# Design review: a nanobody against a polymerase beta nucleotidyltransferase domain

The target is a bacterial polymerase beta nucleotidyltransferase domain-containing protein.

Target sequence: MDFGLKEFDLSYIIKKVSEFNEIEKAVIFGSRAKGNYKAGSDIDIAIMGDKVNFDVMSKLHSLLEDRGPLPYLFDIIDYTHLNHDELKAHIDRVGKVIYEKTVSNEKE

Starting nanobody, numbered sequentially along the chain: EVQLVESGGGLVQAGGSLRLSCAASGSTSSIVTQRWYRQAPGKQRELVASINIQGLTNYVDSVKGRFTISRDNAENTLYLQMNSLKPEDTAVYYCWDSIFGSDFEEYWGQGTQVTVSS

In silico complex, binder last:
Amino acid sequence: MDFGLKEFDLSYIIKKVSEFNEIEKAVIFGSRAKGNYKAGSDIDIAIMGDKVNFDVMSKLHSLLEDRGPLPYLFDIIDYTHLNHDELKAHIDRVGKVIYEKTVSNEKE
Amino acid sequence: EVQLVESGGGLVQAGGSLRLSCAASGSTSSIVTQRWYRQAPGKQRELVASINIQGLTNYVDSVKGRFTISRDNAENTLYLQMNSLKPEDTAVYYCWDSIFGSDFEEYWGQGTQVTVSS
Repeated sequence: MDFGLKEFDLSYIIKKVSEFNEIEKAVIFGSRAKGNYKAGSDIDIAIMGDKVNFDVMSKLHSLLEDRGPLPYLFDIIDYTHLNHDELKAHIDRVGKVIYEKTVSNEKE
Repeated sequence: EVQLVESGGGLVQAGGSLRLSCAASGSTSSIVTQRWYRQAPGKQRELVASINIQGLTNYVDSVKGRFTISRDNAENTLYLQMNSLKPEDTAVYYCWDSIFGSDFEEYWGQGTQVTVSS
């Protein structure tokens, strides 16, 4: 799956997402997940994790838009703490997982 | 099926302030991301500021510290507070909404002129 993105660009996004211990899972949603995007469409990313907060969102956004080499606009949503039922349902329905943290089993 | 109407533009002296408003009507319950863009004569339209559904904001460097994007969800109105205006801020300002209905759609306002005189 390519979401209308170059392979390098997708790998870069995944790498930056993976740098945050707070992020347990990340999903692309919206038009890029559905395949009906336009050339100038944003990249919509939902991140999940109990410890995700506004600071994590802001830092990831800065890494992708302000400090990254990519020509895309990004919108980042904290799915775990999102209070918008219709958007959550959309993400559940069309979202495509791009990153899932490798979880070490904790004893007991 | 969403209409966006900007207001609050006008002529102002350098150093002055303006507050732009963008009222949304229609099927507004699924607004996700909202932005202000601007276009000066002979230039490409550029992003000024954005705010998402959870309050994450971004600003172009030239307006950081001077402009503030905000919204009133109860009134479906997006704002741009512009302080310490400079002649370089002269442009037509447009609001832009990303709306989730049956799919993501984007809508533009018609624009409001801001002119900053020295």

All structures here, and every gain, loss or lack of change in binding, are computed rather than measured.

1. The first candidate changes the binder's Arg35 to Phe, Asn52 to Ile and Gln54 to Met. Arg35 forms a salt bridge with target Asp42, Asn52 hydrogen-bonds to target Asp75 and the Ile76 backbone, and Gln54 to the target's Asp78 backbone. Predicted binding is greatly reduced, and no reliable bound pose emerges. Replacing these polar groups with hydrophobic ones probably removes interactions that orient the binder, though no single substitution can be blamed.

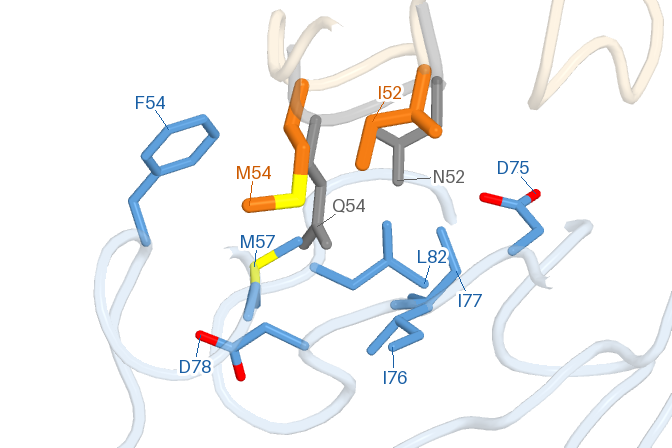
Gln54 to Met and Asn52 to Ile laid onto the starting pose, with old side chains gray, new ones orange, and target residues, including Asp75, Ile76 and Asp78, blue. Throughout, dashed lines are the polar contacts of just the one model drawn; the text counts only contacts that most of the models share.

2. Binder Gln54 to Ile is tried alone. Besides its hydrogen bond, this CDR2 glutamine rests against target Met57, Asp78 and Leu82. The candidate falls far below the starting design in silico and cannot be placed on the target with confidence. A nonpolar side chain that branches close to the backbone may fit this partly polar site poorly.

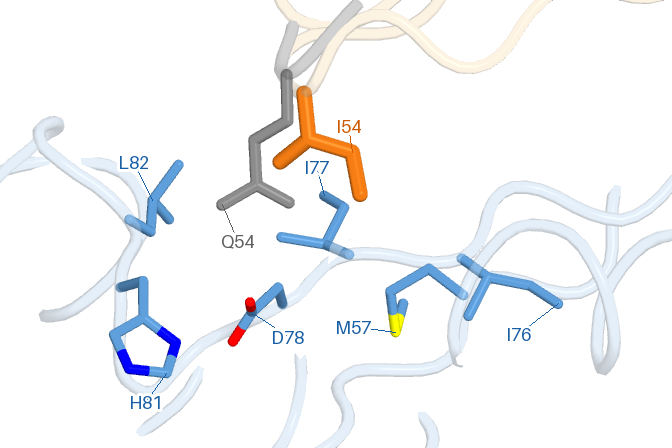
Gln54 to Ile near target Met57, Asp78 and Leu82.

3. The binder takes Ser30 to Asn in CDR1 and Leu56 to Phe in CDR2. Ser30 only grazes target His84, while Leu56 lies against target Phe54, Met57, Ser58 and His61. Predicted binding is improved, and both substitutions are carried forward. Phe56 meets the same helical patch, Asn30 brushes target His84 and Glu86, and binder Arg35 gains a salt bridge to target Asp75. The ring may cover the helix more fully, but its effect is not isolated.

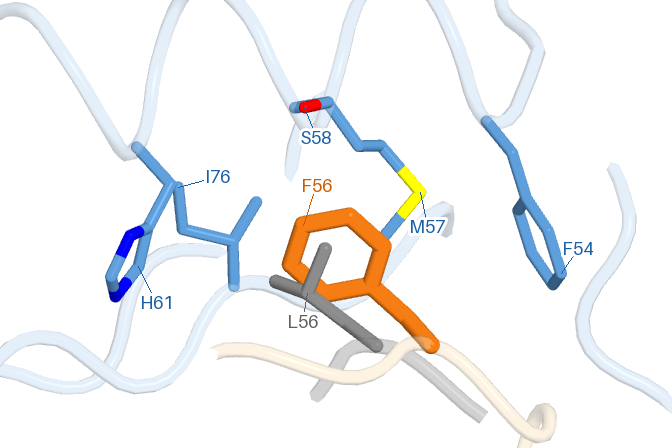
Leu56 to Phe beside target Phe54, Met57, Ser58 and His61.

4. Ser98 to Lys alters a position in the binder's CDR3 that has no lasting contact with the target. This candidate outperforms the best design so far in silico, and Lys98 is kept. It forms salt bridges with target Asp42, Asp44 and Asp75, while binder Thr33 regains a hydrogen bond to Asp75 that the previous candidate had lost. The long, positively charged side chain appears to reach an acidic cluster that serine leaves unused.

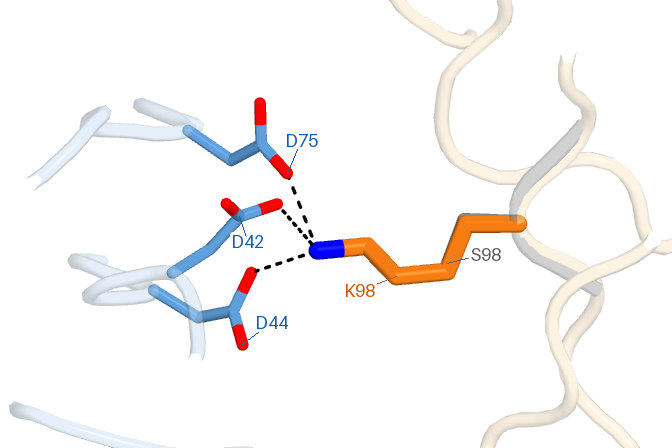
Ser98 to Lys with target Asp42, Asp44 and Asp75.

5. Next come Ser29 to Thr and Phe100 to Asn in the binder. Ser29 has a backbone hydrogen bond to target His84, and Phe100 leans on target Glu86 and His90. Predicted binding is essentially unchanged, and neither substitution is adopted. Thr29 makes no persistent contact, Asn100 still meets His90, and binder Asn52 picks up target Ile77. The lost contacts may be minor, or the new one may offset them.

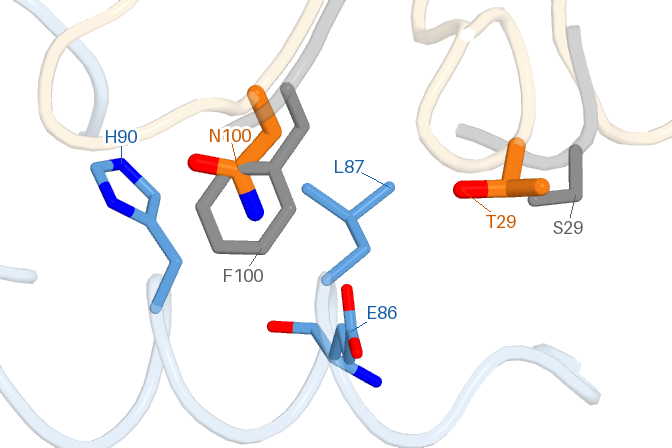
Phe100 to Asn and Ser29 to Thr, with target Glu86, Leu87 and His90.

6. Binder Arg35 to Tyr replaces a side chain that pairs with target Asp42 and Asp75 and touches target Leu73. The candidate is predicted to bind far more weakly than the best design so far. Tyrosine hydrogen-bonds to the same aspartates, and binder Phe56 loses contact with target His61. Neutral hydrogen bonds seem a poor replacement for a positive charge beside these carboxylates.

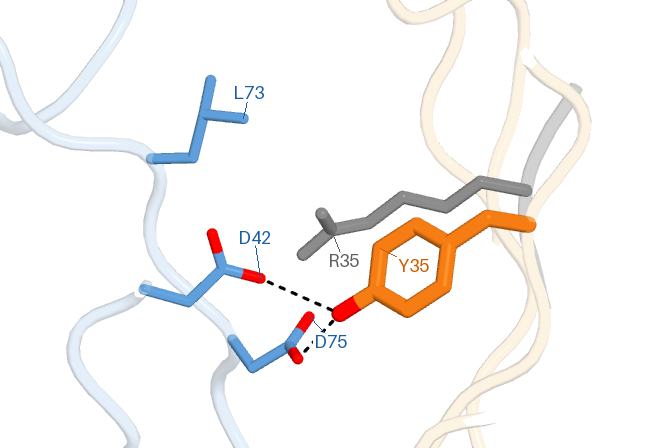
Arg35 to Tyr among target Asp42, Leu73 and Asp75.

7. This candidate combines binder Thr33 to Gln, Ser50 to Asn and Phe104 to Trp. Thr33 hydrogen-bonds to target Asp75, Ser50 skims that same residue, and Phe104 sits against target Phe29, Gly30 and His90. The combination underperforms in silico. Trp104 keeps those contacts and adds a hydrogen bond to His90, but Asp75 loses its hydrogen bond from position 33 and its salt bridges with binder Arg35 and Lys98. Disruption around that aspartate probably outweighs anything the larger ring offers.

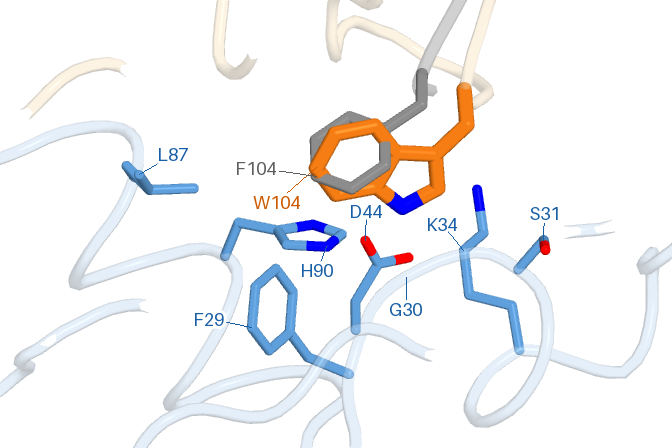
Phe104 to Trp near target Phe29, Gly30 and His90.

8. In the binder's CDR2, Asn52 to Pro changes the residue that hydrogen-bonds to the target's Ile76 backbone. Predicted binding drops sharply relative to the best design so far. Proline finds no stable partner, and binder Phe56 loses target Met57 and His61. Proline cannot donate a hydrogen bond and restricts the backbone, so it may both remove an anchor and distort the loop.

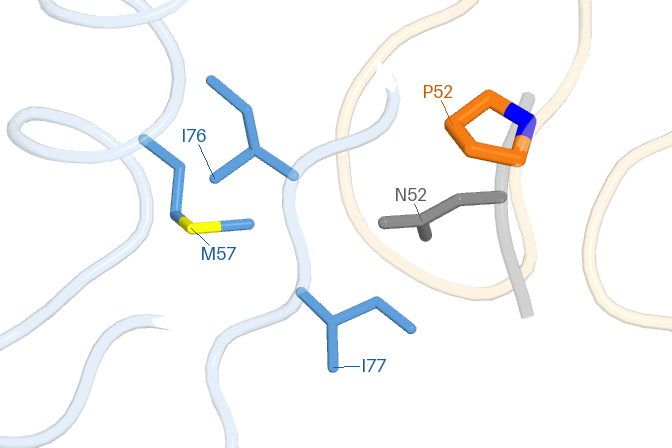
Asn52 to Pro beside target Met57, Ile76 and Ile77.

9. The binder substitutions are Gln54 to Met, Ser102 to Asp and Phe104 to Glu. Gln54 bonds to the target's Asp78 backbone, Ser102 just reaches target Lys34, and Phe104 covers target Phe29, Gly30 and His90. Weaker binding is predicted. Met54 lies against target Ile77, Asp78 and Leu82 without the hydrogen bond, while Asp102 gains a backbone hydrogen bond with Lys34. Glu104 trades the ring's contacts for hydrogen bonds to target Ser31 and sits near target Asp44. Repulsion between these acids and the lost interactions could all contribute.

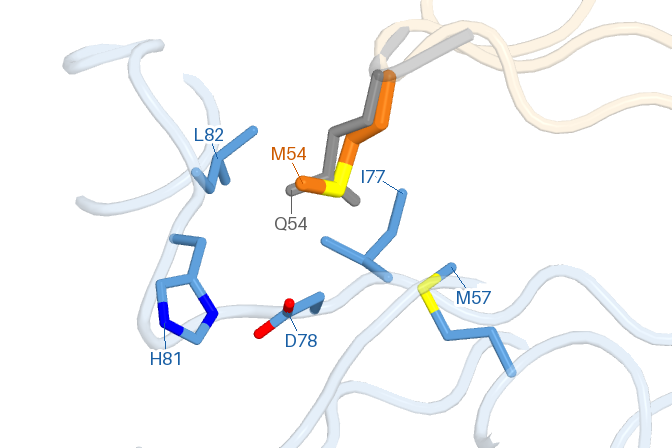
Gln54 to Met with target Ile77, Asp78 and Leu82.

10. Binder Arg35 to Glu, Phe56 to Leu and Asp103 to Ile are made together. Arg35 pairs with target Asp42 and Asp75, Phe56 contacts the helix around target Met57, and Asp103 forms a salt bridge with target Lys34. In silico, the candidate underperforms by a wide margin. Leu56 retains the helix contacts and Ile103 disengages. Glu35 places a negative charge beside Asp42, and binder Lys98 loses its bridge to Asp75. Charge reversal is the likeliest cause, given the sensitivity of position 35 in candidate 6.

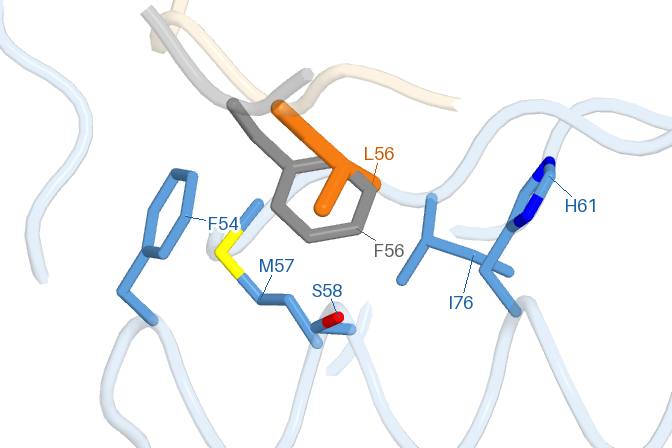
Phe56 to Leu beside target Phe54, Met57, Ser58 and His61.

11. Here the binder receives Arg35 to Trp, Ile53 to Met and Ser102 to Arg. Arg35 serves the target's acidic cluster, Ile53 touches target His84, and Ser102 lies at the fringe of target Lys34. Predicted binding is much reduced. Trp35 touches target Asp75 with no salt bridge, Met53 reaches target Leu82 as well as His84, and Arg102 finds no regular partner. Several other contacts shift, suggesting that the bulky, uncharged tryptophan may also reseat the binder.

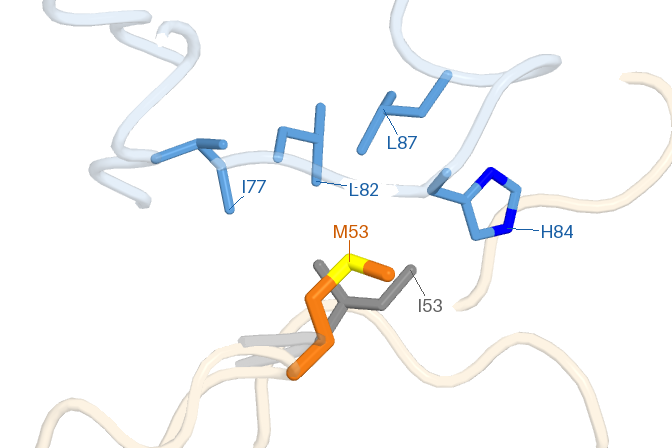
Ile53 to Met near target Leu82, His84 and Leu87.

12. Thr33 to Ser is paired with Gln54 to His in the binder. Thr33 both touches and hydrogen-bonds to target Asp75, while Gln54 contacts target Leu82 and bonds to the Asp78 backbone. The pair is predicted to bind much more weakly than the best design so far. Both new residues preserve those hydrogen bonds, although binder Ser29 and Ile53 lose their hold on target His84. The contacts do not readily explain so large a loss.

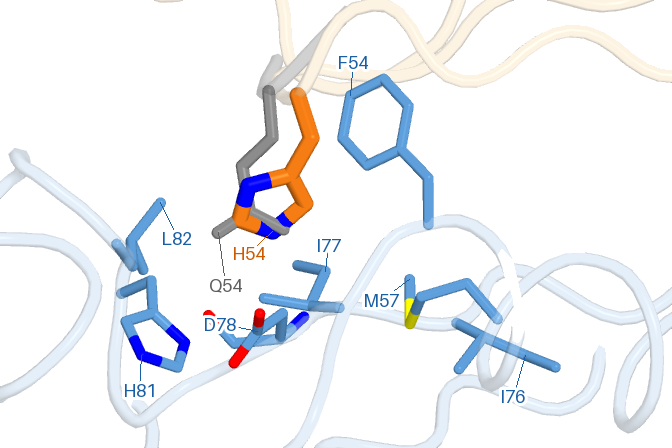
Gln54 to His with target Ile77, Asp78 and Leu82.

13. This candidate carries binder Ser50 to Tyr and Asn58 to Gly. Ser50 has only marginal contact with target Asp75, and Asn58 rests on target His61. Predicted binding is reduced. Tyr50 now touches and hydrogen-bonds to His61, but Gly58 and binder Phe56 no longer meet that histidine. The tyrosine may displace useful contacts, or glycine may loosen the local backbone.

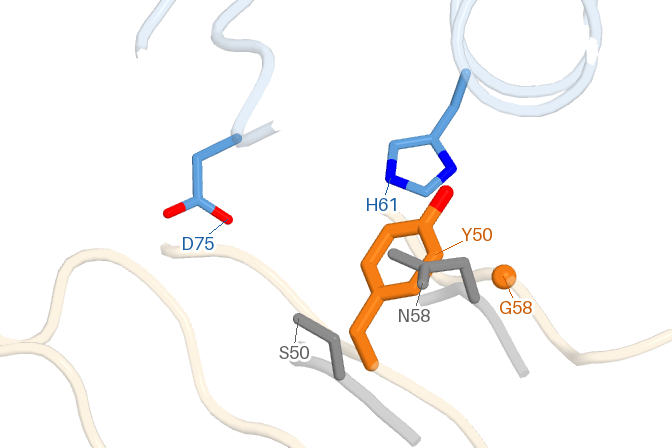
Ser50 to Tyr and Asn58 to Gly, with target His61 and Asp75.

14. Binder Asp103 to Tyr replaces the CDR3 residue that forms a salt bridge with target Lys34. The candidate is about level with the best design so far in silico and is not carried forward. Tyr103 settles against target Asn36 instead. Either the salt bridge contributes little or the new contact makes up for it.

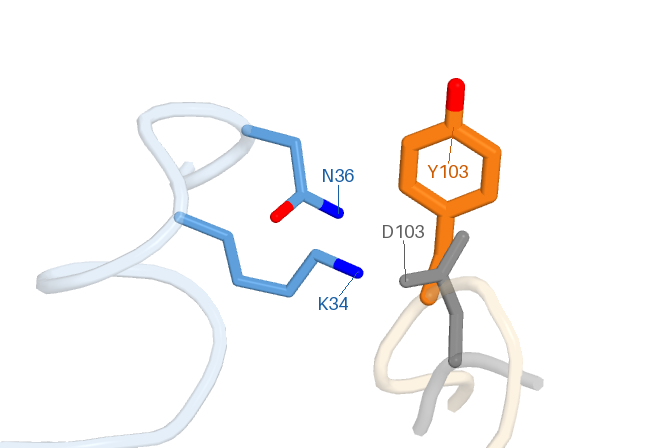
Asp103 to Tyr near target Lys34 and Asn36.

15. The binder changes are Gln54 to Asn, Phe56 to Leu and Phe104 to Val. Gln54 meets target Asp78 and Leu82, Phe56 spans the target helix from Phe54 to His61, and Phe104 contacts target Phe29, Gly30 and His90. This set underperforms in silico. Asn54 keeps the hydrogen bond to the Asp78 backbone, but Leu56 retains only target Met57 and Ser58, and Val104 only Gly30. Thinner coverage of both patches is a plausible cause.

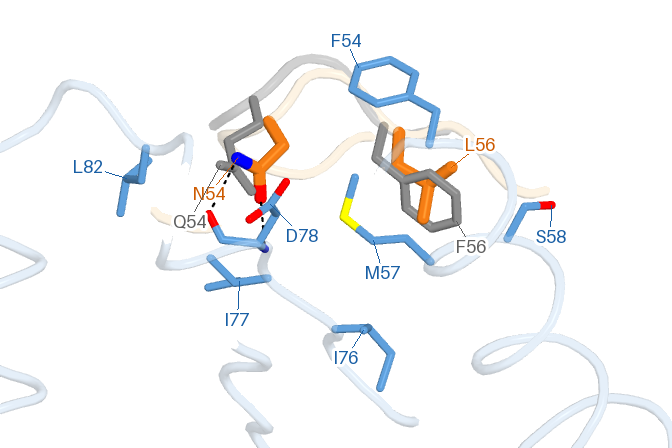
Gln54 to Asn and Phe56 to Leu, with target Met57, Ser58 and Asp78.

16. Binder Ser29 to Gln, Gln54 to Asn and Phe100 to Leu are combined. Ser29 has its backbone hydrogen bond to target His84, Gln54 bonds to the target's Asp78 backbone, and Phe100 touches target Glu86 and His90. The candidate is predicted to bind more tightly, and all three substitutions are kept. Both hydrogen bonds survive, and Leu100 adds target Leu87 to the earlier contacts. Binder Val32, Asn52 and Ile53 gain contact with target Leu87, Ile77 and Leu82, respectively. Smaller side chains at 54 and 100 may let the loops sit closer, but the credit cannot be divided.

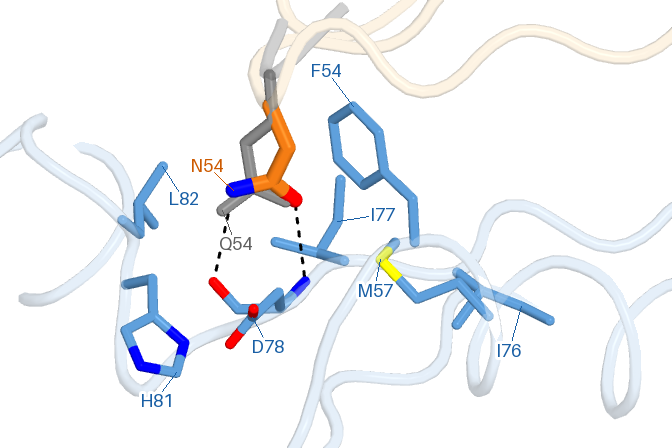
Gln54 to Asn beside target Ile77, Asp78 and Leu82.

Candidate 16 is the best design overall and is predicted to bind far more tightly than the starting nanobody. It carries Ser29 to Gln, Ser30 to Asn, Gln54 to Asn, Leu56 to Phe, Ser98 to Lys and Phe100 to Leu. Its interface is modelled with confidence, and binder Asn30 now hydrogen-bonds to target His84 and Glu86.

Final sequence: EVQLVESGGGLVQAGGSLRLSCAASGSTQNIVTQRWYRQAPGKQRELVASININGFTNYVDSVKGRFTISRDNAENTLYLQMNSLKPEDTAVYYCWDKILGSDFEEYWGQGTQVTVSS

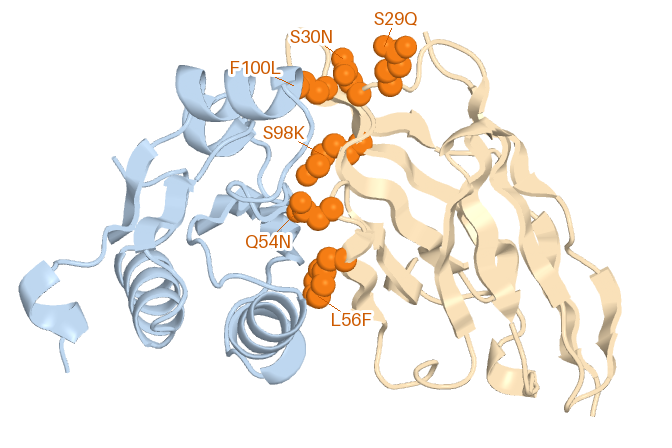
The final complex, with the target pale blue, the binder pale orange, and side chains that differ from the start as orange spheres.

The predictions most clearly favor positive charge facing the target's Asp42, Asp44 and Asp75. Binder Arg35 and Lys98 supply it, each supported by a single-substitution comparison, and Thr33 adds a hydrogen bond. Every candidate that replaces Arg35 fares far worse, and those that put an acidic side chain near the cluster also lose ground.

Along the target strand from Ile76 to Asp78, the predictions favor amide side chains that hydrogen-bond to the backbone: Asn at binder position 52, and Asn or Gln at 54. Pro52 and Ile54 are each strongly disfavored. The hydrogen bond alone may not suffice, since the candidate with His54 keeps it and still underperforms.

Around this polar center, the favored designs place binder Phe56 against the target's Phe54 to His61 helix and binder Phe104 against target Phe29, Gly30 and His90. Hydrophobic Ile53 and Leu100 in the binder cover the region of target Leu82 and Leu87. These preferences come from combined substitutions and are less certain, but shrinking both phenylalanines looks unpromising. Binder positions 29, 100 and 103 appear the most tolerant of change, provided the positive charges and the bonds to the strand stay in place.